# Side-chain replacements in a nanobody against GrlR

A phenylalanine on one of the target's β-strands marked the site, with an isoleucine, prolines and several charged residues around it. The target was GrlR, a negative regulator of type III secretion from Rhizomicrobium palustre, and the binder was a 119-residue nanobody. All structures and effects on binding were computational estimates, not measurements.

Target sequence: MRDGLYRSWFKGPFAQGSSAIILLDGKAASSDPGHSYIGSFTDVDGHLHAEVQAKRHTGLRFPGAVADLDEFTIICDGPSTQESATLKGFIPEVPGVALEIRLSWVDEV

Starting nanobody: EVQLVESGGGVVQPGGSLRLSCAASGSISSRVHPAWYRQAPGKQRELVALITSTGSTSSADSVKGRFTISRVNAKDTVYLQMNSLRPEDTALYYCYMFRFADDLSPDYWGQGTLVTVSS

Predicted structure:
């Protein structure tokens, strides 16, 4: 995975959507209206592994088993190229929540 | 097709120690993320500790410094070392294994092993 700005698409049991993610120097960063997402990634032999901490940054609480948490963890793994990845993820704090995440490179940062 | 078997639970006094084990009864990919969960009566199941396939570990705040998750290299065995046990640690403890995207098998729960901390 080259460094840069990525478009992400995600699908979980309760929602799907897209966002922007920055991958830079082994760090991953993103935000949505409820949480910031700061983590690390490794890419070895076409396999991307990421460990991300989500932290609430708003006083508003959104309904849902994940969206109502102040903090949670996302662990994701999957095949990667230089400019894309297809990942499966999970949230250990909420067992049974499985995520699909797809990354596509957009631009340099 | 793959079953997880927890063991090592029992009755122990406050301040005591126990070591839980989780073994798979079939072939398991080395690309899993083992975890321990616990559930006390009338409460929700909660994460206790996680070890990722890369060796990173994390644990719940309530057990930090007291519980340690580990795994044996090239084995499908995961351990939870529990020290300085407290009555609030009384629960049914479950092993769980999260999988990579290229695994076809579903996530796995064991049957659980009971830990009772009482004087």
């Amino acid at each position: 995975m080259r460094d840069g700005l990525y478009r992400s698409w995600f699908k979980g049991p309760f929602a799907q959507g897209s966002s922007a993610i920055i991958l830079l120097d082994g760090k991953a960063a993103s935000s949505d209206p409820g949480h910031s997402y700061i983590g690390s990634f490794t890419d070895v032999d076409g396999h991307l592994h990421a460990e991300v901490q989500a932290k609430r940054h708003t006083g508003l609480r959104f309904p849902g088993a994940v969206a109502d948490l102040d903090e949670f963890t996302i662990i994701c793994d999957g095949p990667s190229t230089q400019e894309s990845a297809t990942l499966k993820g999970f949230i250990p704090e909420v067992p049974g929540v499985a995520l699909e995440i797809r990354l596509s490179w957009v631009d340099e940062v | 097709e793959v079953q997880l078997v927890e063991s090592g639970g029992g009755v122990v006094q406050p301040g005591g120690s126990l070591r839980l084990s989780c073994a798979a009864s079939g072939s398991i990919s080395s690309r899993v993320h083992p975890a321990w969960y616990r559930q006390a009566p009338g409460k929700q199941r909660e994460l206790v500790a996680l070890i990722t396939s890369t060796g990173s570990t994390s644990s719940a705040d309530s057990v930090k410094g007291r519980f340690t998750i580990s795994r044996v290299n090239a084995k499908d065995t995961v351990y939870l070392q529990m020290n300085s046990l407290r009555p609030e640690d009384t629960a049914l403890y479950y092993c769980y294994m999260f999988r990579f995207a290229d695994d076809l098998s579903p996530d796995y729960w064991g049957q659980g092993t009971l830990v009772t901390v009482s004087s």

Numbering ran sequentially along each chain, not by an antibody scheme. Every replacement was made in the nanobody and compared with the working design, the best up to that point.

## Ser56 to Ala, Phe98 to Leu and Phe100 to Leu

Together, these replacements were predicted to destabilize the complex, and no reliable pose emerged. In CDR2, Ser56 had hydrogen-bonded to target Glu51. In CDR3, Phe98 had rested against target Phe90 and Pro92, and Phe100 against Asp77. Losing the hydroxyl or either ring could have been responsible.

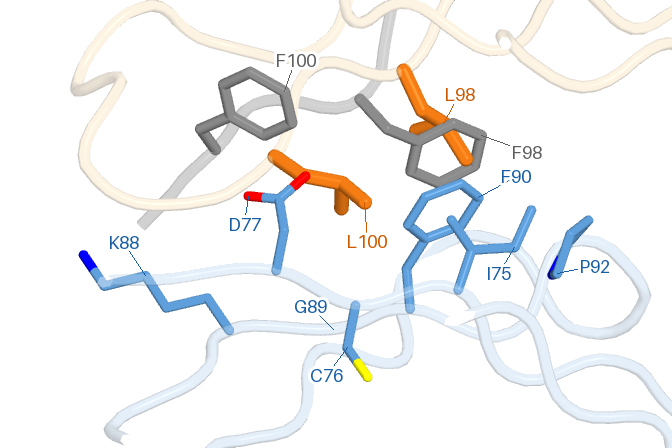
Phe98 to Leu and Phe100 to Leu near target Asp77, Phe90 and Pro92, with old side chains gray, new ones orange and target residues blue. Each close-up shows one of several predicted models, with close polar atoms joined by dashes; the text goes by what most predictions agree on, which may be fewer bonds.

## Asp102 to Thr

Computed binding was essentially unchanged by Asp102 to Thr. Neither side chain held a steady target contact at this CDR3 position, and Asp102 stayed.

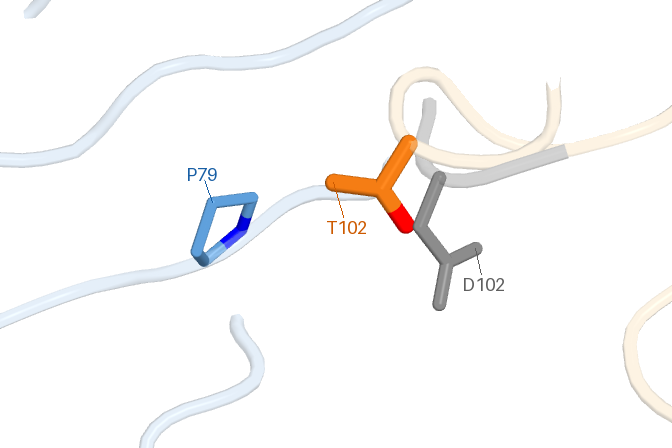
Asp102 to Thr near target Pro79.

## Ser56 to His

With histidine at position 56, computed binding went down and the pose became uncertain. Serine's small hydroxyl suited the carboxylate of target Glu51, and the bulkier ring may have been unable to reproduce that hydrogen bond.

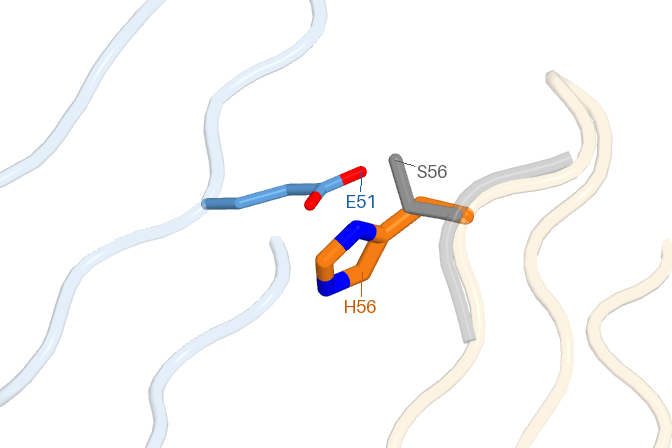
Ser56 to His near target Glu51, overlaid on the earlier pose.

## His33 to Arg

His33 to Arg was predicted to destabilize the complex, leaving no dependable pose. This CDR1 histidine had packed against target Ile75 and Phe90 while hydrogen-bonding to Asp77. Arginine can pair with aspartate, but its long, charged side chain probably fitted the hydrophobic neighbors poorly.

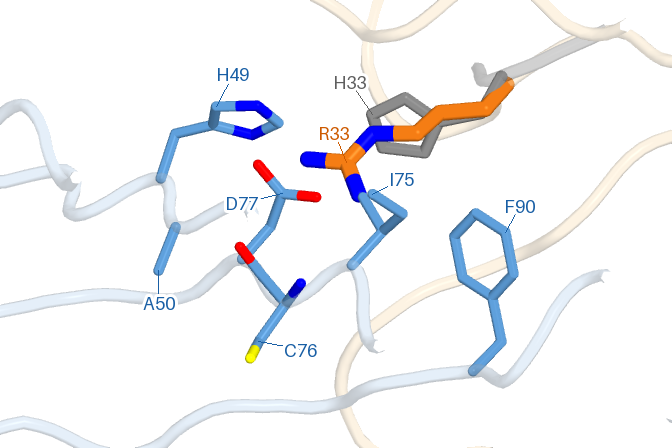
His33 to Arg near target Ile75, Asp77 and Phe90, overlaid on the earlier pose.

## Arg31 to Ser, Thr52 to Val and Phe100 to Gln

This combination lowered computed binding and could not be placed with confidence. Arg31 in CDR1 had only grazed target His47, whereas Thr52 in CDR2 had hydrogen-bonded to Glu51, which valine's side chain cannot do. The ring against target Asp77 was also removed, so no single cause could be assigned.

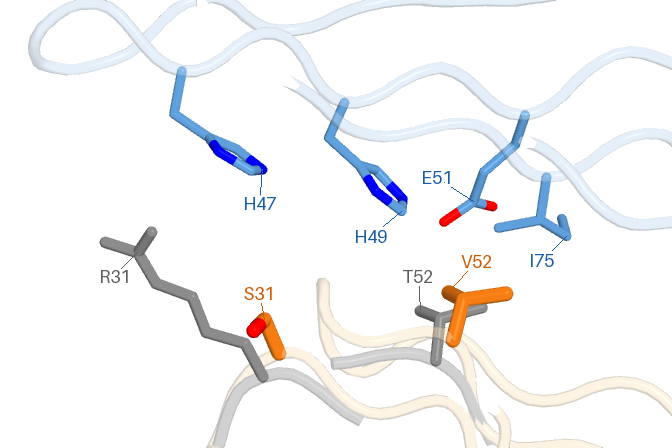
Arg31 to Ser and Thr52 to Val near target His47 and Glu51, overlaid on the earlier pose.

## Thr54 to Arg

Thr54 to Arg left predicted stability about the same and was not adopted. In CDR2, arginine kept threonine's packing against target His49 but lost its hydrogen bond to Glu51, suggesting that this bond was dispensable.

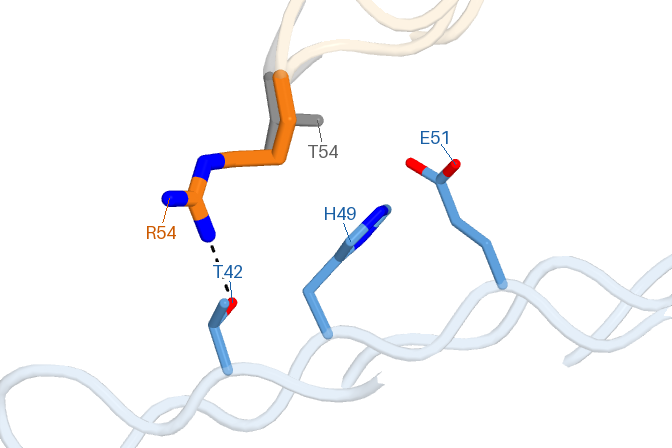
Thr54 to Arg near target His49 and Glu51.

## His33 to Phe, Phe98 to Leu and Phe100 to Gln

Computed binding went down with these replacements, and the pose was unresolved. Phenylalanine retained a ring at position 33 but could not hydrogen-bond to target Asp77. Both CDR3 rings disappeared at the same time, which obscured its individual effect.

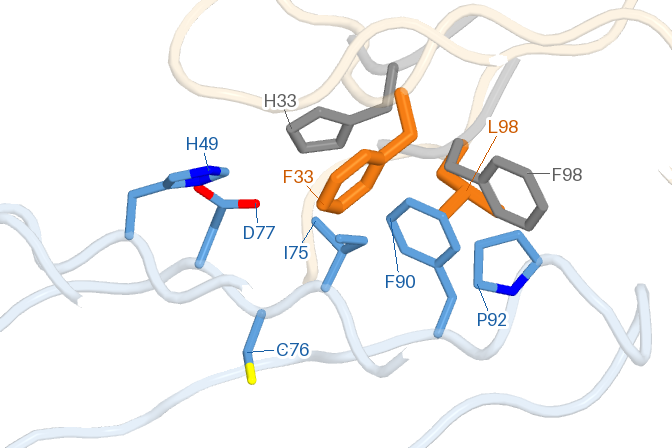
His33 to Phe and Phe98 to Leu near target Asp77, Phe90 and Pro92, overlaid on the earlier pose.

## Leu50 to Ala

Shortening Leu50 to Ala was predicted to destabilize the complex, with no trustworthy pose. The CDR2 leucine had lain against target Pro92, and a methyl group was probably too small to cover that nonpolar surface.

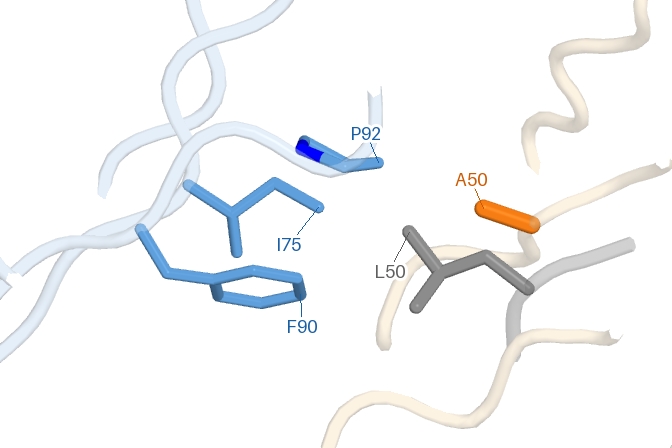
Leu50 to Ala near target Ile75, Phe90 and Pro92.

## Thr52 to Asn

Thr52 to Asn reduced computed binding and left the placement in doubt. Threonine had both packed against and hydrogen-bonded to target Glu51. Asparagine can also donate hydrogen bonds, so polarity alone appeared insufficient without the appropriate shape and reach.

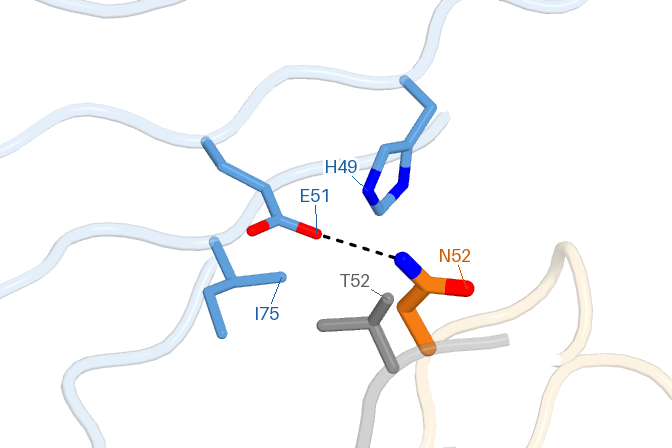
Thr52 to Asn near target His49, Glu51 and Ile75.

## Arg31 to Lys, Ser53 to Thr and Ala101 to Pro

The set was predicted to destabilize the complex and yielded no clear pose. Arg31 and Ser53 had made only marginal contact with target His47 and His49, respectively, while Ala101 had packed against Lys88. Proline might have distorted the CDR3 backbone, but it was not tested alone.

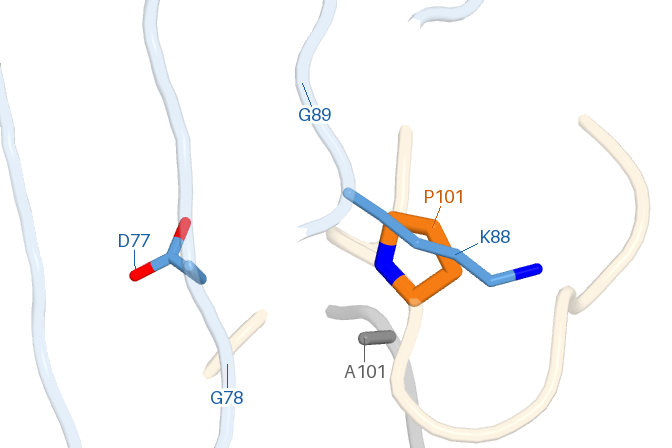
Ala101 to Pro near target Asp77 and Lys88, overlaid on the earlier pose.

## Ser58 to Lys

Ser58 to Lys was predicted to stabilize the complex and entered the working design. Serine had made no consistent contact from this CDR2 position. Lysine packed against target Thr73, so its extra length plausibly extended the interface.

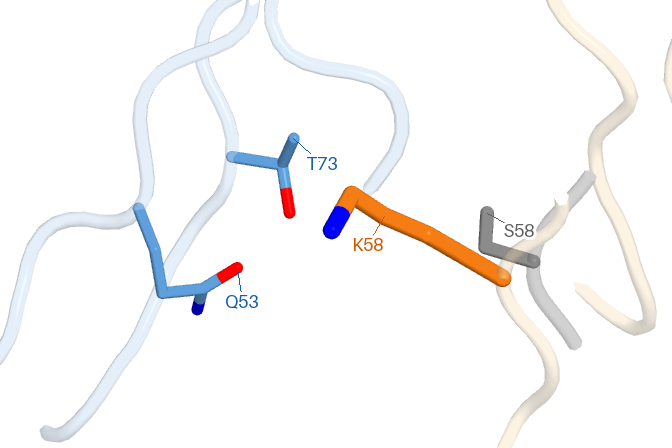
Ser58 to Lys near target Gln53 and Thr73.

## Asp107 to Glu

Computed binding went up with Asp107 to Glu, which was carried forward. Aspartate had made no steady contact from CDR3, and the longer glutamate only brushed target Gly96 and Ala98.

Elsewhere, binder Lys58 gained packing and a salt bridge with target Glu93, and binder Tyr96 met target Phe90. Binder Leu50 and Thr54 lost their packing against target Ile75 and His49, respectively. The benefit may therefore have been indirect.

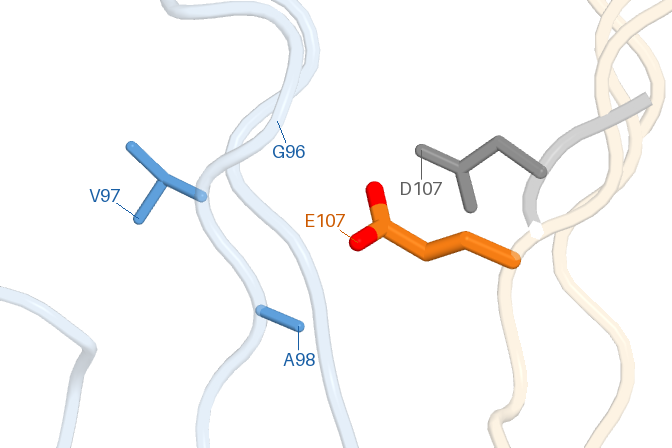
Asp107 to Glu near target Gly96 and Ala98.

## Leu50 to Thr, Ser53 to Thr and Phe100 to Val

Computed binding fell sharply with this combination. Thr50 still touched target Pro92 but lost Phe90, and Thr53 remained marginal. Phe100 had by then spanned target Asp77, Gly78, Pro79 and Lys88, whereas valine reached only Asp77. Binder Lys58 also traded its packing on target Glu93 for Thr73. Reduced nonpolar coverage probably outweighed the few new contacts, although no replacement was isolated.

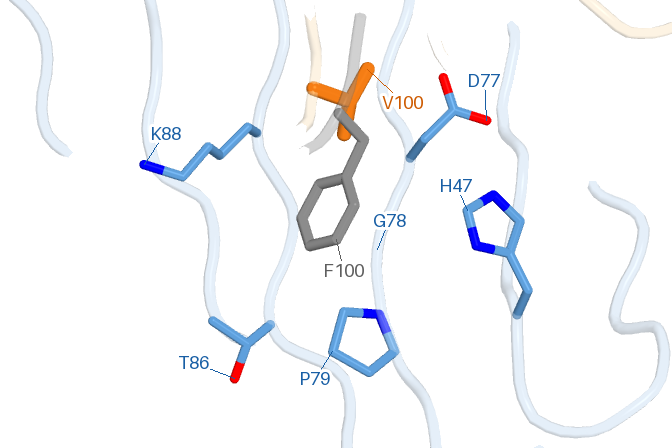
Phe100 to Val near target Asp77, Gly78, Pro79 and Lys88.

## Phe98 to Lys

Phe98 to Lys was predicted to destabilize the complex. The ring had covered target Lys88, Gly89 and Phe90, but lysine retained only Phe90. Binder Phe100 also lost target Gly78 and Pro79, while contacts shifted along CDR2. A flexible cation was probably a poor substitute for a flat ring beside the target's own lysine.

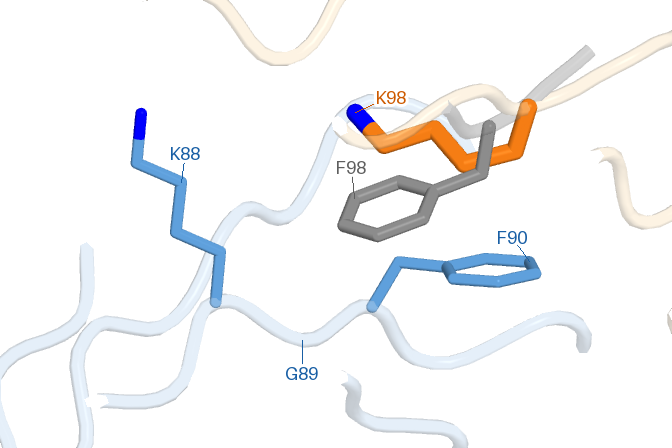
Phe98 to Lys near target Lys88, Gly89 and Phe90.

## Thr54 to Gln, Phe100 to Tyr and Ala101 to Ser

These replacements raised computed binding, and all were retained. Gln54 packed against target His49 in place of threonine's hydrogen bond to Glu51. Tyr100 covered the same residues as phenylalanine, and Ser101 preserved alanine's backbone hydrogen bond to target Lys88. Binder His33 gained packing against target Asp77. These modest differences did not reveal which replacement helped.

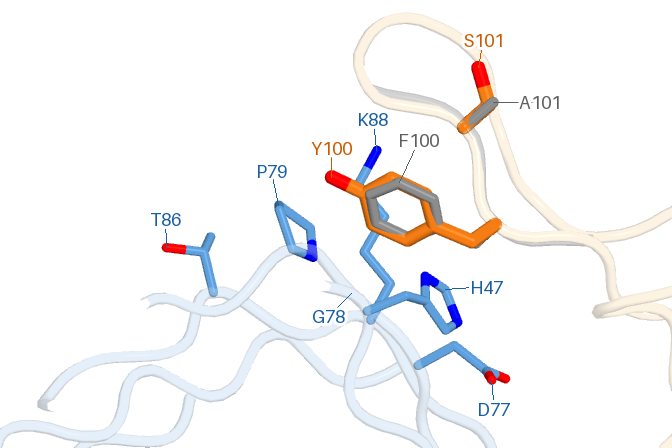
Phe100 to Tyr and Ala101 to Ser near target Asp77, Pro79 and Lys88.

## Glu107 to Val

Glu107 to Val sent computed binding down. The light contact with target Gly96 and Ala98 vanished, and binder His33 lost its packing against target Asp77. Glutamate had outperformed both shorter residues, so reach may have mattered, but such faint contacts explained little.

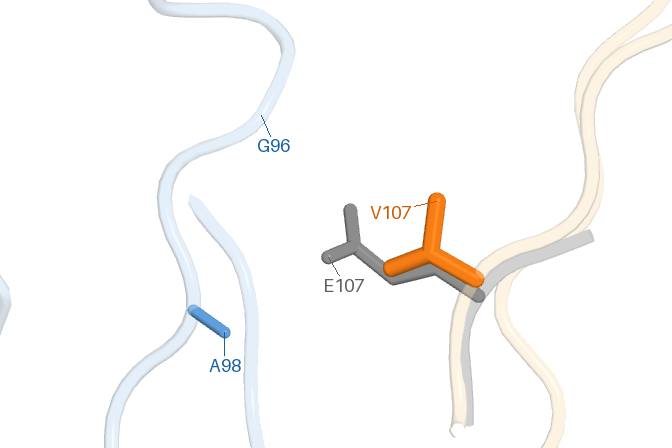
Glu107 to Val near target Gly96 and Ala98.

## His33 to Lys

His33 to Lys was predicted to destabilize the complex severely, and no credible pose remained. As with arginine, a positive charge facing target Asp77 apparently could not replace a compact ring that both hydrogen-bonded there and packed against Ile75 and Phe90.

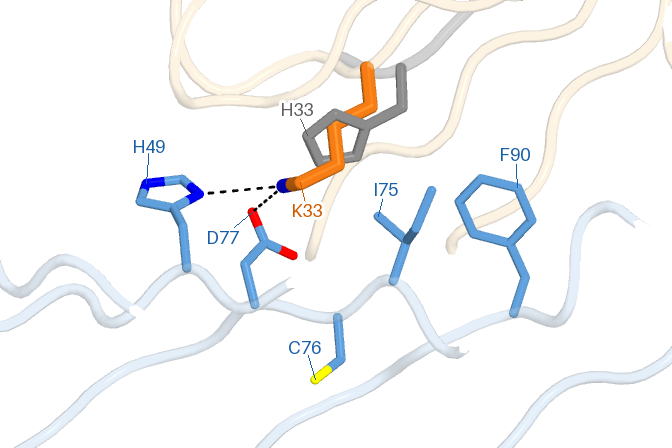
His33 to Lys near target Ile75, Asp77 and Phe90.

## The final design and the preferences of the site

The best design carried Thr54 to Gln, Ser58 to Lys, Phe100 to Tyr, Ala101 to Ser and Asp107 to Glu. Its computed binding was far above that of the starting nanobody, and its interface was modelled with confidence.

Final nanobody: EVQLVESGGGVVQPGGSLRLSCAASGSISSRVHPAWYRQAPGKQRELVALITSQGSTKSADSVKGRFTISRVNAKDTVYLQMNSLRPEDTALYYCYMFRYSDDLSPEYWGQGTLVTVSS

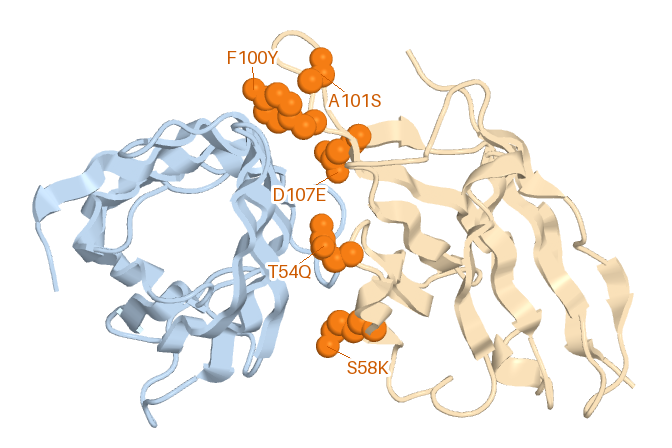
The final complex, with the target pale blue, the binder pale orange and side chains differing from the start as orange spheres.

The predictions favored substantial nonpolar cover over target Ile75, Phe90 and Pro92. Binder Leu50 touched each of them, while Tyr96 and Phe98 met Phe90. Framework residues Tyr37, Leu47 and Trp109, which were never varied, covered the target loop containing Pro92 and Pro95. An aromatic ring at binder position 100 appeared to suit the surface from target Asp77 to Pro79 and Lys88, though it was only replaced in combinations.

At the target's acidic residues, the predictions favored binder His33 against Asp77, the small hydroxyls of Thr52 and Ser56 against Glu51, and a long Lys58 within reach of Glu93. Glutamate was preferred at binder position 107 for less evident reasons, and positions 54 and 102 tolerated change. The predictions argued against long cations at binder positions 33 and 98, smaller side chains at 50 and probably 100, and bulkier substitutes for the hydroxyls at 52 and 56.